# Side-chain swaps in a minibinder against citrate lyase acyl carrier protein

A leucine near the C-terminus of the citrate lyase acyl carrier protein from Lactobacillus acidophilus anchors the site studied here. Both helices of a 70-residue minibinder close around it, and the first also runs along a target helix that offers a nonpolar face and a pair of arginines.

Target sequence: MEIKTTAVAGTLESSDIQIMISKGSDGIKIDLESEVKKAYGDQIEKVITETLKKYGLDNVNIKATDKGALDCVIKARTLAAAQRATETQDKPDLEVL

Starting binder sequence: SLEEELEKLNKLWDNIEAILMVSVIEFKKKKGVSKLEKKLFAQIIAKIISIVGGPYEKERKELEKEIAKQ

Co-folded model of the target and the binder:
Amino acid sequence: MEIKTTAVAGTLESSDIQIMISKGSDGIKIDLESEVKKAYGDQIEKVITETLKKYGLDNVNIKATDKGALDCVIKARTLAAAQRATETQDKPDLEVL
Amino acid sequence: SLEEELEKLNKLWDNIEAILMVSVIEFKKKKGVSKLEKKLFAQIIAKIISIVGGPYEKERKELEKEIAKQ
Repeated sequence: MEIKTTAVAGTLESSDIQIMISKGSDGIKIDLESEVKKAYGDQIEKVITETLKKYGLDNVNIKATDKGALDCVIKARTLAAAQRATETQDKPDLEVL
Repeated sequence: SLEEELEKLNKLWDNIEAILMVSVIEFKKKKGVSKLEKKLFAQIIAKIISIVGGPYEKERKELEKEIAKQ
């Protein structure tokens, strides 16, 4: 699976997370902004990383801006961004969730 | 403005898509749901996303094209 364009999914609203995904070269790199980063940052990054790996992506840069998203929202937004970035949104793969 | 219309369209679709994806996640957590039922539900939701996503993509591209002409 290959990144074809930089893509964004999600909003900056309360209880959401905005995920920007772009082509990377050395694994999955996450730049996380979250007011709960100290308590939940590792879990947020774990959910993002696991979702990307299940989708078959392993060299990407992520900018994540968390506004209190639940894990299920993080998974959904990460998959949506990944599908947009690989231009595979025409045939969604929801078994990854 | 056209930019405001595009932003509203993008937010609407983002939210619809997220709700549909979350429903798959929550359905897979339900007790007593078989592997086949999980797969079929995911396929149904994926089809809904595809059906609604097509018109969204068309309208988004039209708005982006009009904005580029400004």

That leucine, target L94, is surrounded by binder M21 and V24 from helix 1 and A42, I45, A46 and I49 from helix 2. The arginines, target R77 and R84, meet a polar cluster formed by binder D14, N15 and E17.

All structures and changes in binding described here are computed, and none is measured. Each step applies its swaps to the template, the best design so far, and is compared with it.

## D14W/A18W

For the D14W/A18W variant, we would expect weaker binding than the template's. On helix 1, W14 spreads over target V8, A9 and G10 but gives up the aspartate's salt bridge to target R84. W18 reaches target V73 as well as R77, while binder M21, I25 and K28 each lose some packing. The two bulky rings may unseat the rest of the helix, and neither is kept.

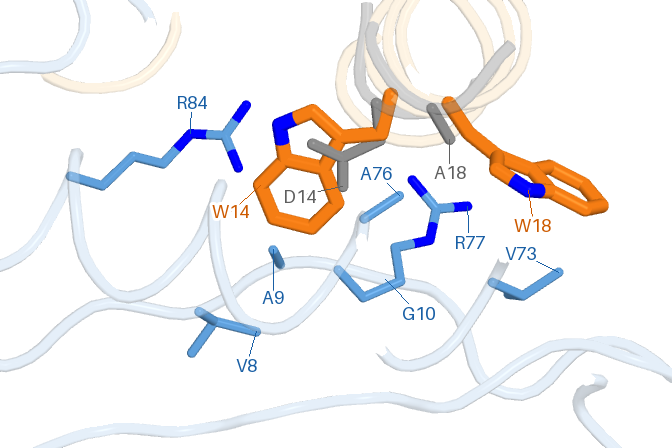
D14W/A18W beside target V8, A9, G10, V73, R77 and R84, with old side chains gray, new ones orange and target residues blue. Only one of the repeated predictions is pictured each time, with dashes for its possible hydrogen bonds; the text counts only contacts that most of the models share.

## A42Q/S50K

Consider A42Q/S50K, which tends to leave predicted binding alone. On helix 2, Q42 stays against target L94 and adds a hydrogen bond to E95. K50 exchanges the serine's hydrogen bond to the target D90 backbone for packing against D90 and P92. Polar contacts from binder K11 and N15 disappear, perhaps offsetting any gain, and the template stands.

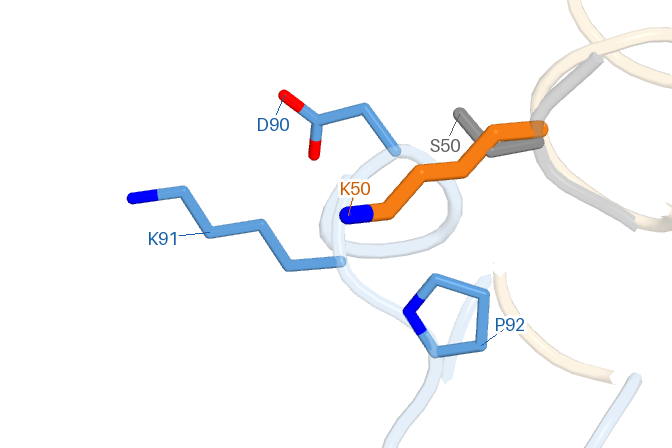
S50K beside target D90, K91 and P92.

## A18W/M21V

Applied to the template, A18W/M21V strongly disfavors predicted binding. No reliable complex emerges, so only the old contacts can be read: in helix 1, A18 lies against target R77, and M21 extends among target A76, L79, A80, L94 and L97. A short, branched valine probably cannot span that patch, although the tryptophan may share the blame. Both swaps are dropped.

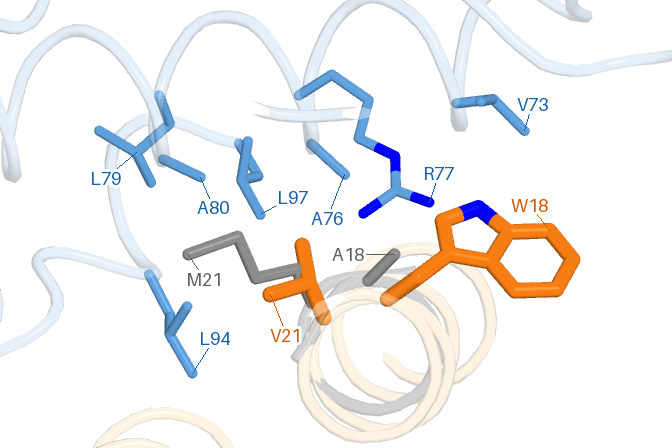
M21V/A18W with target V73, A76, R77, L79, A80, L94 and L97.

## A18L/S50R

In the A18L/S50R variant, the modelled interaction is strengthened. L18 keeps the alanine's contact with target R77 and extends to V73, plausibly because leucine suits both a valine and the aliphatic stem of an arginine. R50 lies along target D90 and P92 in place of the serine's hydrogen bond. The similar lysine swap brings no evident gain, which points toward L18 without isolating it. Both swaps enter the template.

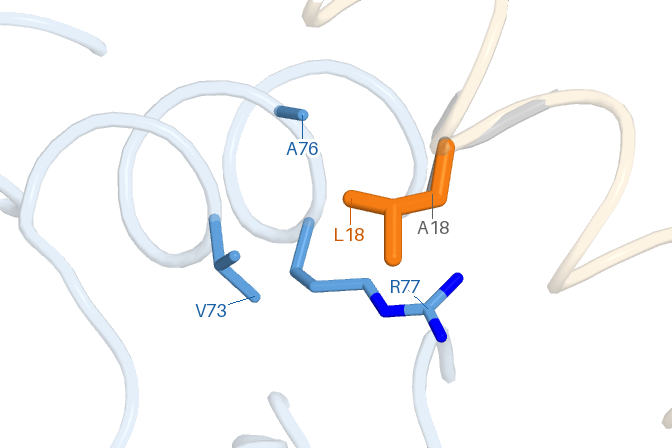
A18L beside target V73, A76 and R77.

## D14Y/M21I

With D14Y/M21I, binding is expected to be weaker than the template's. Y14 covers the target from A9 to T11 and hydrogen-bonds to its V8 backbone, but forfeits the salt bridge to R84. Of the methionine's broad patch on the target, I21 retains only A76, suggesting that hydrophobicity without reach is insufficient here. The template is unchanged.

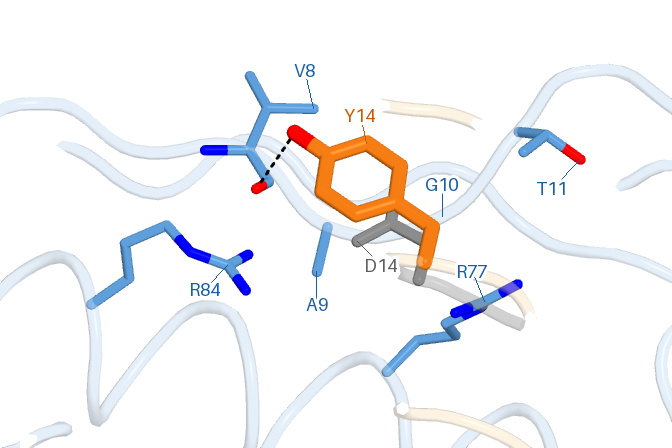
D14Y among target V8, A9, G10, T11, R77 and R84.

## E5R/P55I

Consider E5R/P55I, which has little effect on computed binding. Neither position 5 in helix 1 nor position 55 in helix 2 holds the target steadily, before or after. Binder K28 moves its hydrogen bond from the backbone of target E95 to that of L94, and some nearby packing is lost at no apparent net cost. The swaps are not retained.

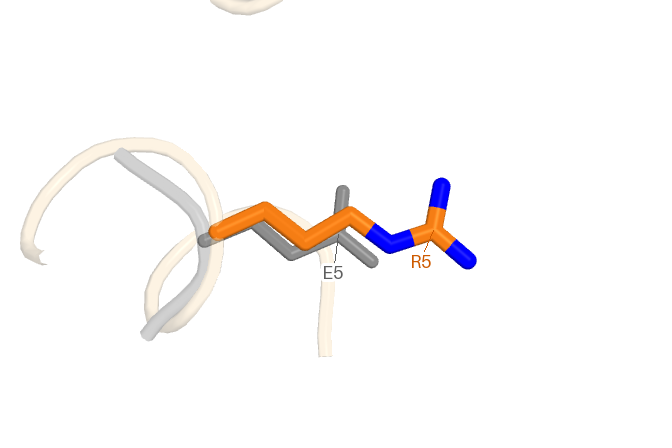
E5R, with no target residue near enough to draw.

## D14E/V22F

Introduced into the template, D14E/V22F disfavors modelled binding. The longer E14 keeps the salt bridge to target R84 and adds one to R77, while F22 extends the valine's contact with target C72 to V73. These gains do not explain the decline. Binder I25 does leave target K75, a possible sign of crowding by the ring, and the pair is set aside.

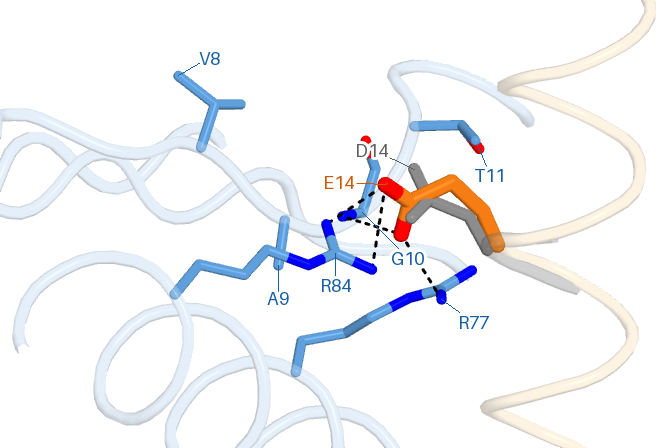
D14E among target A9, G10, T11, R77 and R84.

## E37I/G54A/E66K

In the E37I/G54A/E66K variant, the predicted interaction grows stronger. None of these helix 2 positions has a lasting target contact in either form, and binder K28 loses its hydrogen bond to the target E95 backbone, so the interface offers no explanation. Alanine may steady the helix better than glycine, or the loss of negative charge may help. All three swaps are carried forward.

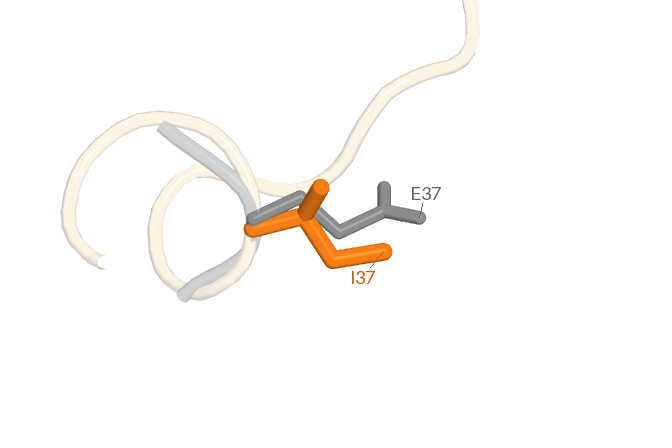
E37I, with no target residue within drawing range.

## L18A/K66L

For L18A/K66L, we would expect slightly weaker binding than the template's. Back at alanine, position 18 loses target V73 and only grazes A76 and R77, although binder D14 gains a salt bridge to that arginine. Position 66 remains off the interface. The result fits a modest contribution from leucine packing, and the template keeps L18 and K66.

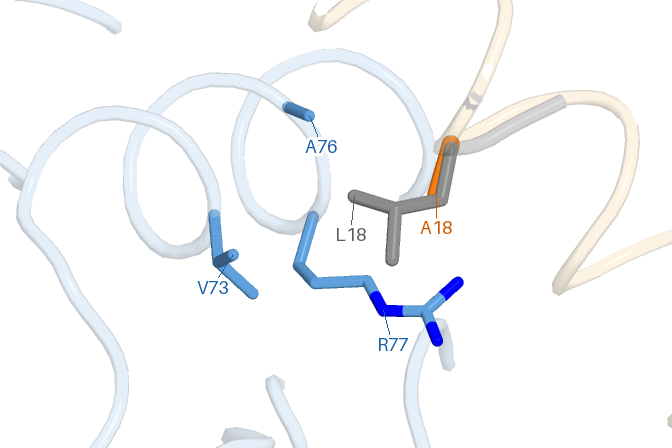
L18A beside target V73, A76 and R77.

## N10D/R50L

Take N10D/R50L, which tends to leave predicted binding where it is. Binder position 10 makes no stable contact as either residue. L50 rests on target D90 and P92 as the arginine does, while binder I49 slips off P92. A positive charge at position 50 therefore seems dispensable, despite the neighboring aspartate. Neither swap is adopted.

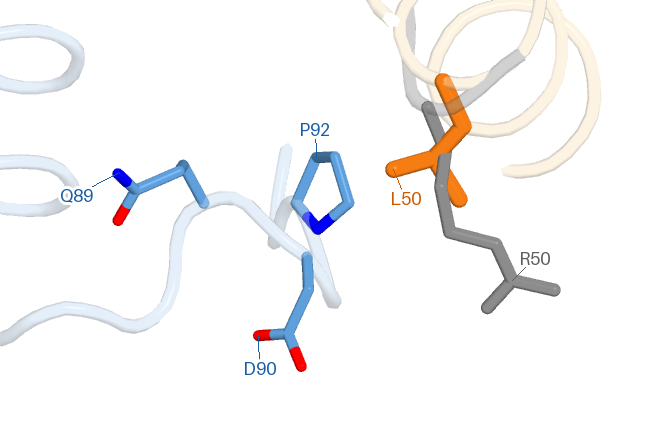
R50L beside target Q89, D90 and P92.

## V22F/K39N/A46L

Applied to the template, V22F/K39N/A46L heavily disfavors computed binding, and the binder can no longer be placed with confidence. In the template, V22 meets target C72, K39 meets target E95, and A46 sits against target P92 and L94. Enlarging side chains on both helices at once may obstruct the fit, but there is no dependable structure to confirm this. The variant is discarded.

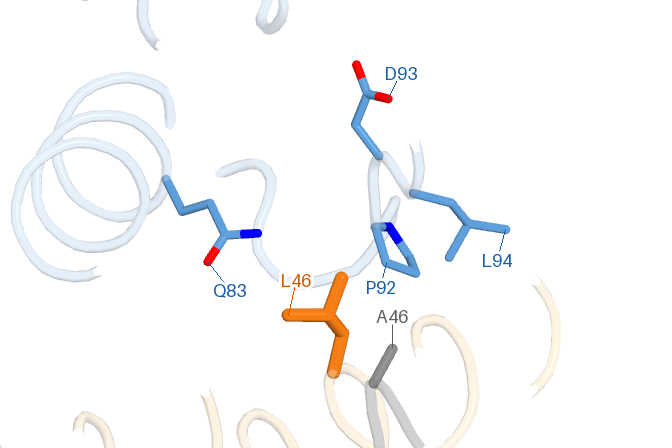
A46L with target Q83, P92, D93 and L94.

## M21V/V22L/A46T

In the M21V/V22L/A46T variant, the modelled interaction is greatly weakened. V21 reaches only target A76, and T46 keeps target P92 but loses L94, so both helices give up packing on that central leucine. L22 adds target V73 to C72, while binder L18 loses V73. Erosion of the hydrophobic center is the likely cause, and the template stays as it is.

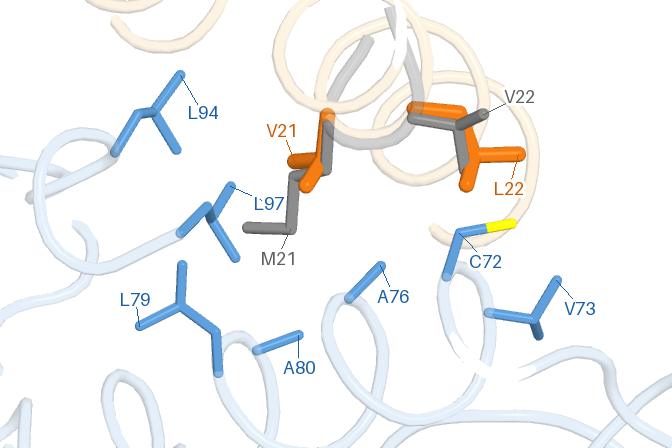
M21V/V22L among target C72, V73, A76, L79, A80, L94 and L97.

## V52L/K69Q

For the V52L/K69Q variant, binding is expected to be slightly stronger than the template's. Both positions lie in helix 2, without persistent target contacts before or after, so the contacts leave this small gain unexplained. Leucine's greater preference for helices is one possibility. Both swaps join the template.

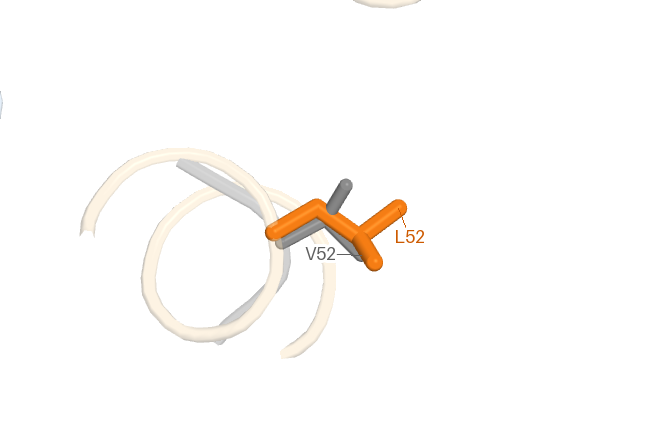
V52L, with no target residue close enough to appear.

## A46V/R50H

Consider A46V/R50H, which tends to worsen predicted binding. V46 preserves the alanine's contacts with target P92 and L94, but H50 only brushes target D90, where the arginine packs. Binder V24 also loses target L97. Either a branched residue in helix 2 or reduced cover of the target loop could be responsible, and neither swap is kept.

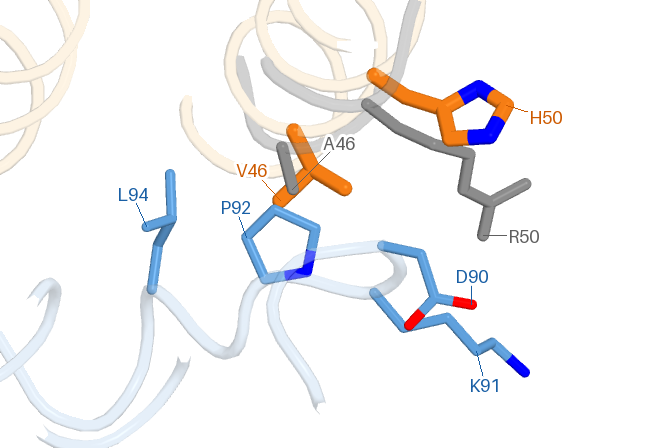
A46V/R50H beside target D90, K91, P92 and L94.

## V24L/Q43N/A46R

On the template, V24L/Q43N/A46R is predicted to be binding-neutral. R46 maintains packing against target P92 and L94 and adds a hydrogen bond to the P92 backbone, so a long, flexible side chain can apparently be accommodated. L24 holds target L94 but loses L97, N43 gives up a marginal contact with target E95, and some polar contacts of helix 1 lapse. The template is retained.

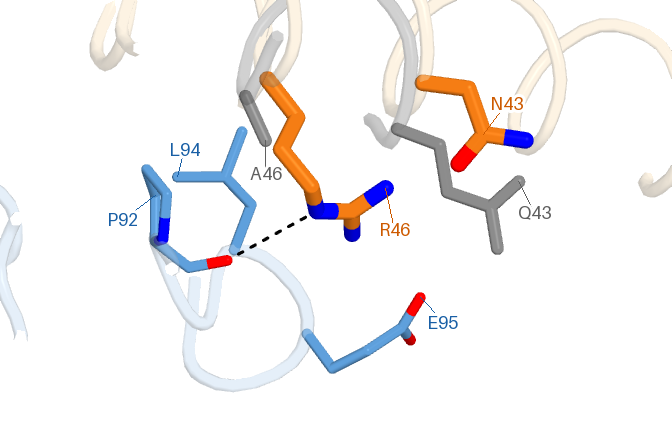
A46R/Q43N beside target P92, L94 and E95.

## K11N/D14Y

In the K11N/D14Y variant, the computed interaction is preserved. The swapped residues lose their salt bridges to target E13 and R84. Instead, N11 rests on target T11, while Y14 covers target A9, G10 and R84 and hydrogen-bonds to the V8 backbone. Packing seems able to replace charge pairing here, which makes M21I the likelier liability in D14Y/M21I. The template does not change.

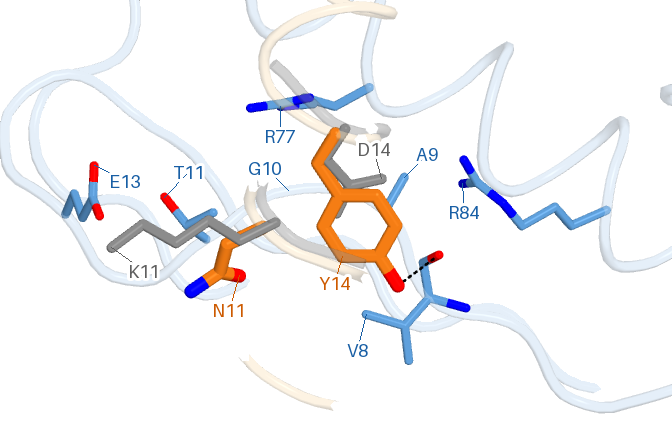
D14Y/K11N among target V8, A9, G10, T11, E13, R77 and R84.

## W13Y/K28Y/I49M

For W13Y/K28Y/I49M, we would expect weaker binding than the template's. Binder position 13 still only skims target R84, and M49 keeps the isoleucine's partners, target P92 and L94. Y28 stays against target L97 but moves its hydrogen bond from that residue's backbone to L94's. Removing a positive charge near the target's acidic C-terminus may matter, although the contacts do not settle it. These swaps are dropped.

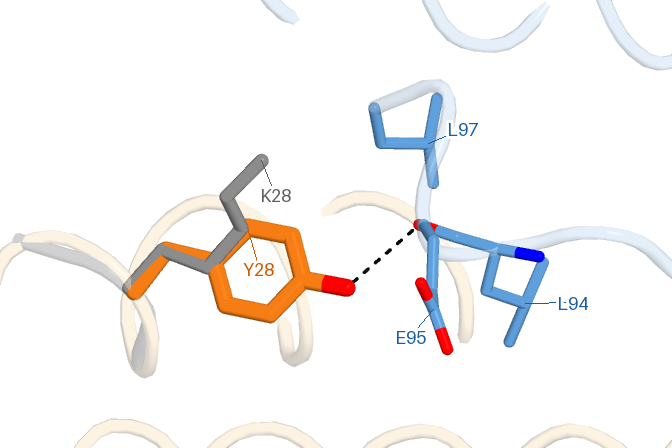
K28Y beside target L94, E95 and L97.

## I25V/A46W

Consider I25V/A46W, which sharply worsens modelled binding. The shorter V25 keeps target C72 and L97 but loses K75. W46 reaches beyond target P92 and L94 to L79 and Q83, while binder M21 and V24 both lose hold of L94. The indole appears to intrude on the hydrophobic center at the expense of helix 1, and the variant is not adopted.

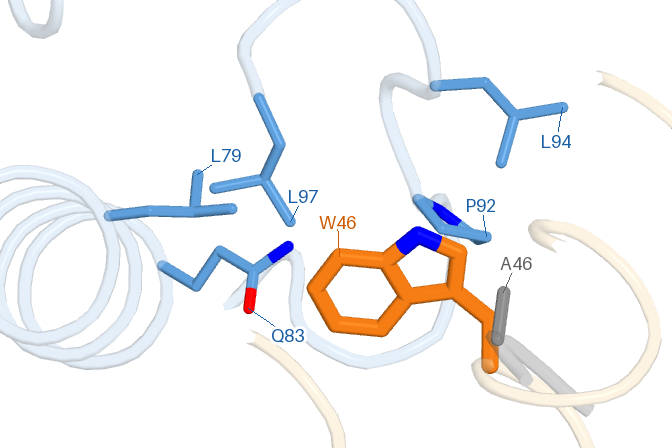
A46W among target L79, Q83, P92, L94 and L97.

## A18L/E37I/S50R/V52L/G54A/E66K/K69Q

The best design overall is the template reached with V52L/K69Q. It carries these seven swaps, has a confidently modelled interface, and is predicted to bind far better than the start.

Final binder sequence: SLEEELEKLNKLWDNIELILMVSVIEFKKKKGVSKLIKKLFAQIIAKIIRILGAPYEKERKELEKKIAQQ

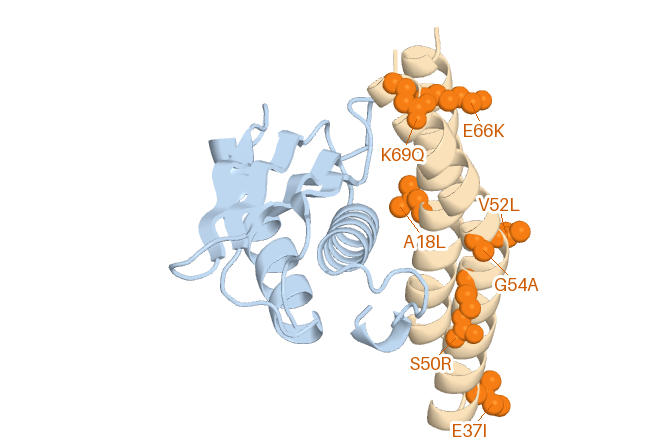
The whole final complex, with the target pale blue, the binder pale orange and side chains that differ from the start as orange spheres.

## What the target asks of a binder

The predictions favor an intact hydrophobic center. A long, unbranched methionine at binder position 21 links target A76, L79 and A80 to L94 and L97, while binder V24, I25, A42, I45, A46 and I49 complete the packing. Leucine at position 18 appears to suit target V73 and R77, and valine at 22 suffices against target C72.

Around this center, the favored design sets acidic D14 and E17 against target R84, N15 against target R77, K11 against target E13, and K28 at the target's C-terminus. This rim allows some latitude: N11 with Y14 is tolerated, as is lysine or leucine at position 50. Helix 2 swaps away from the interface can also improve predicted binding.

The variants to avoid carry valine or isoleucine at 21, tryptophan at 18, larger residues at 22, or branched or aromatic residues at 46, where flexible arginine is tolerated. Each of these comes paired with other swaps, so individual blame remains an inference. Overall, the predictions favor modest additions that preserve the packing around target L94 over bulky side chains that gain new contacts by displacing it.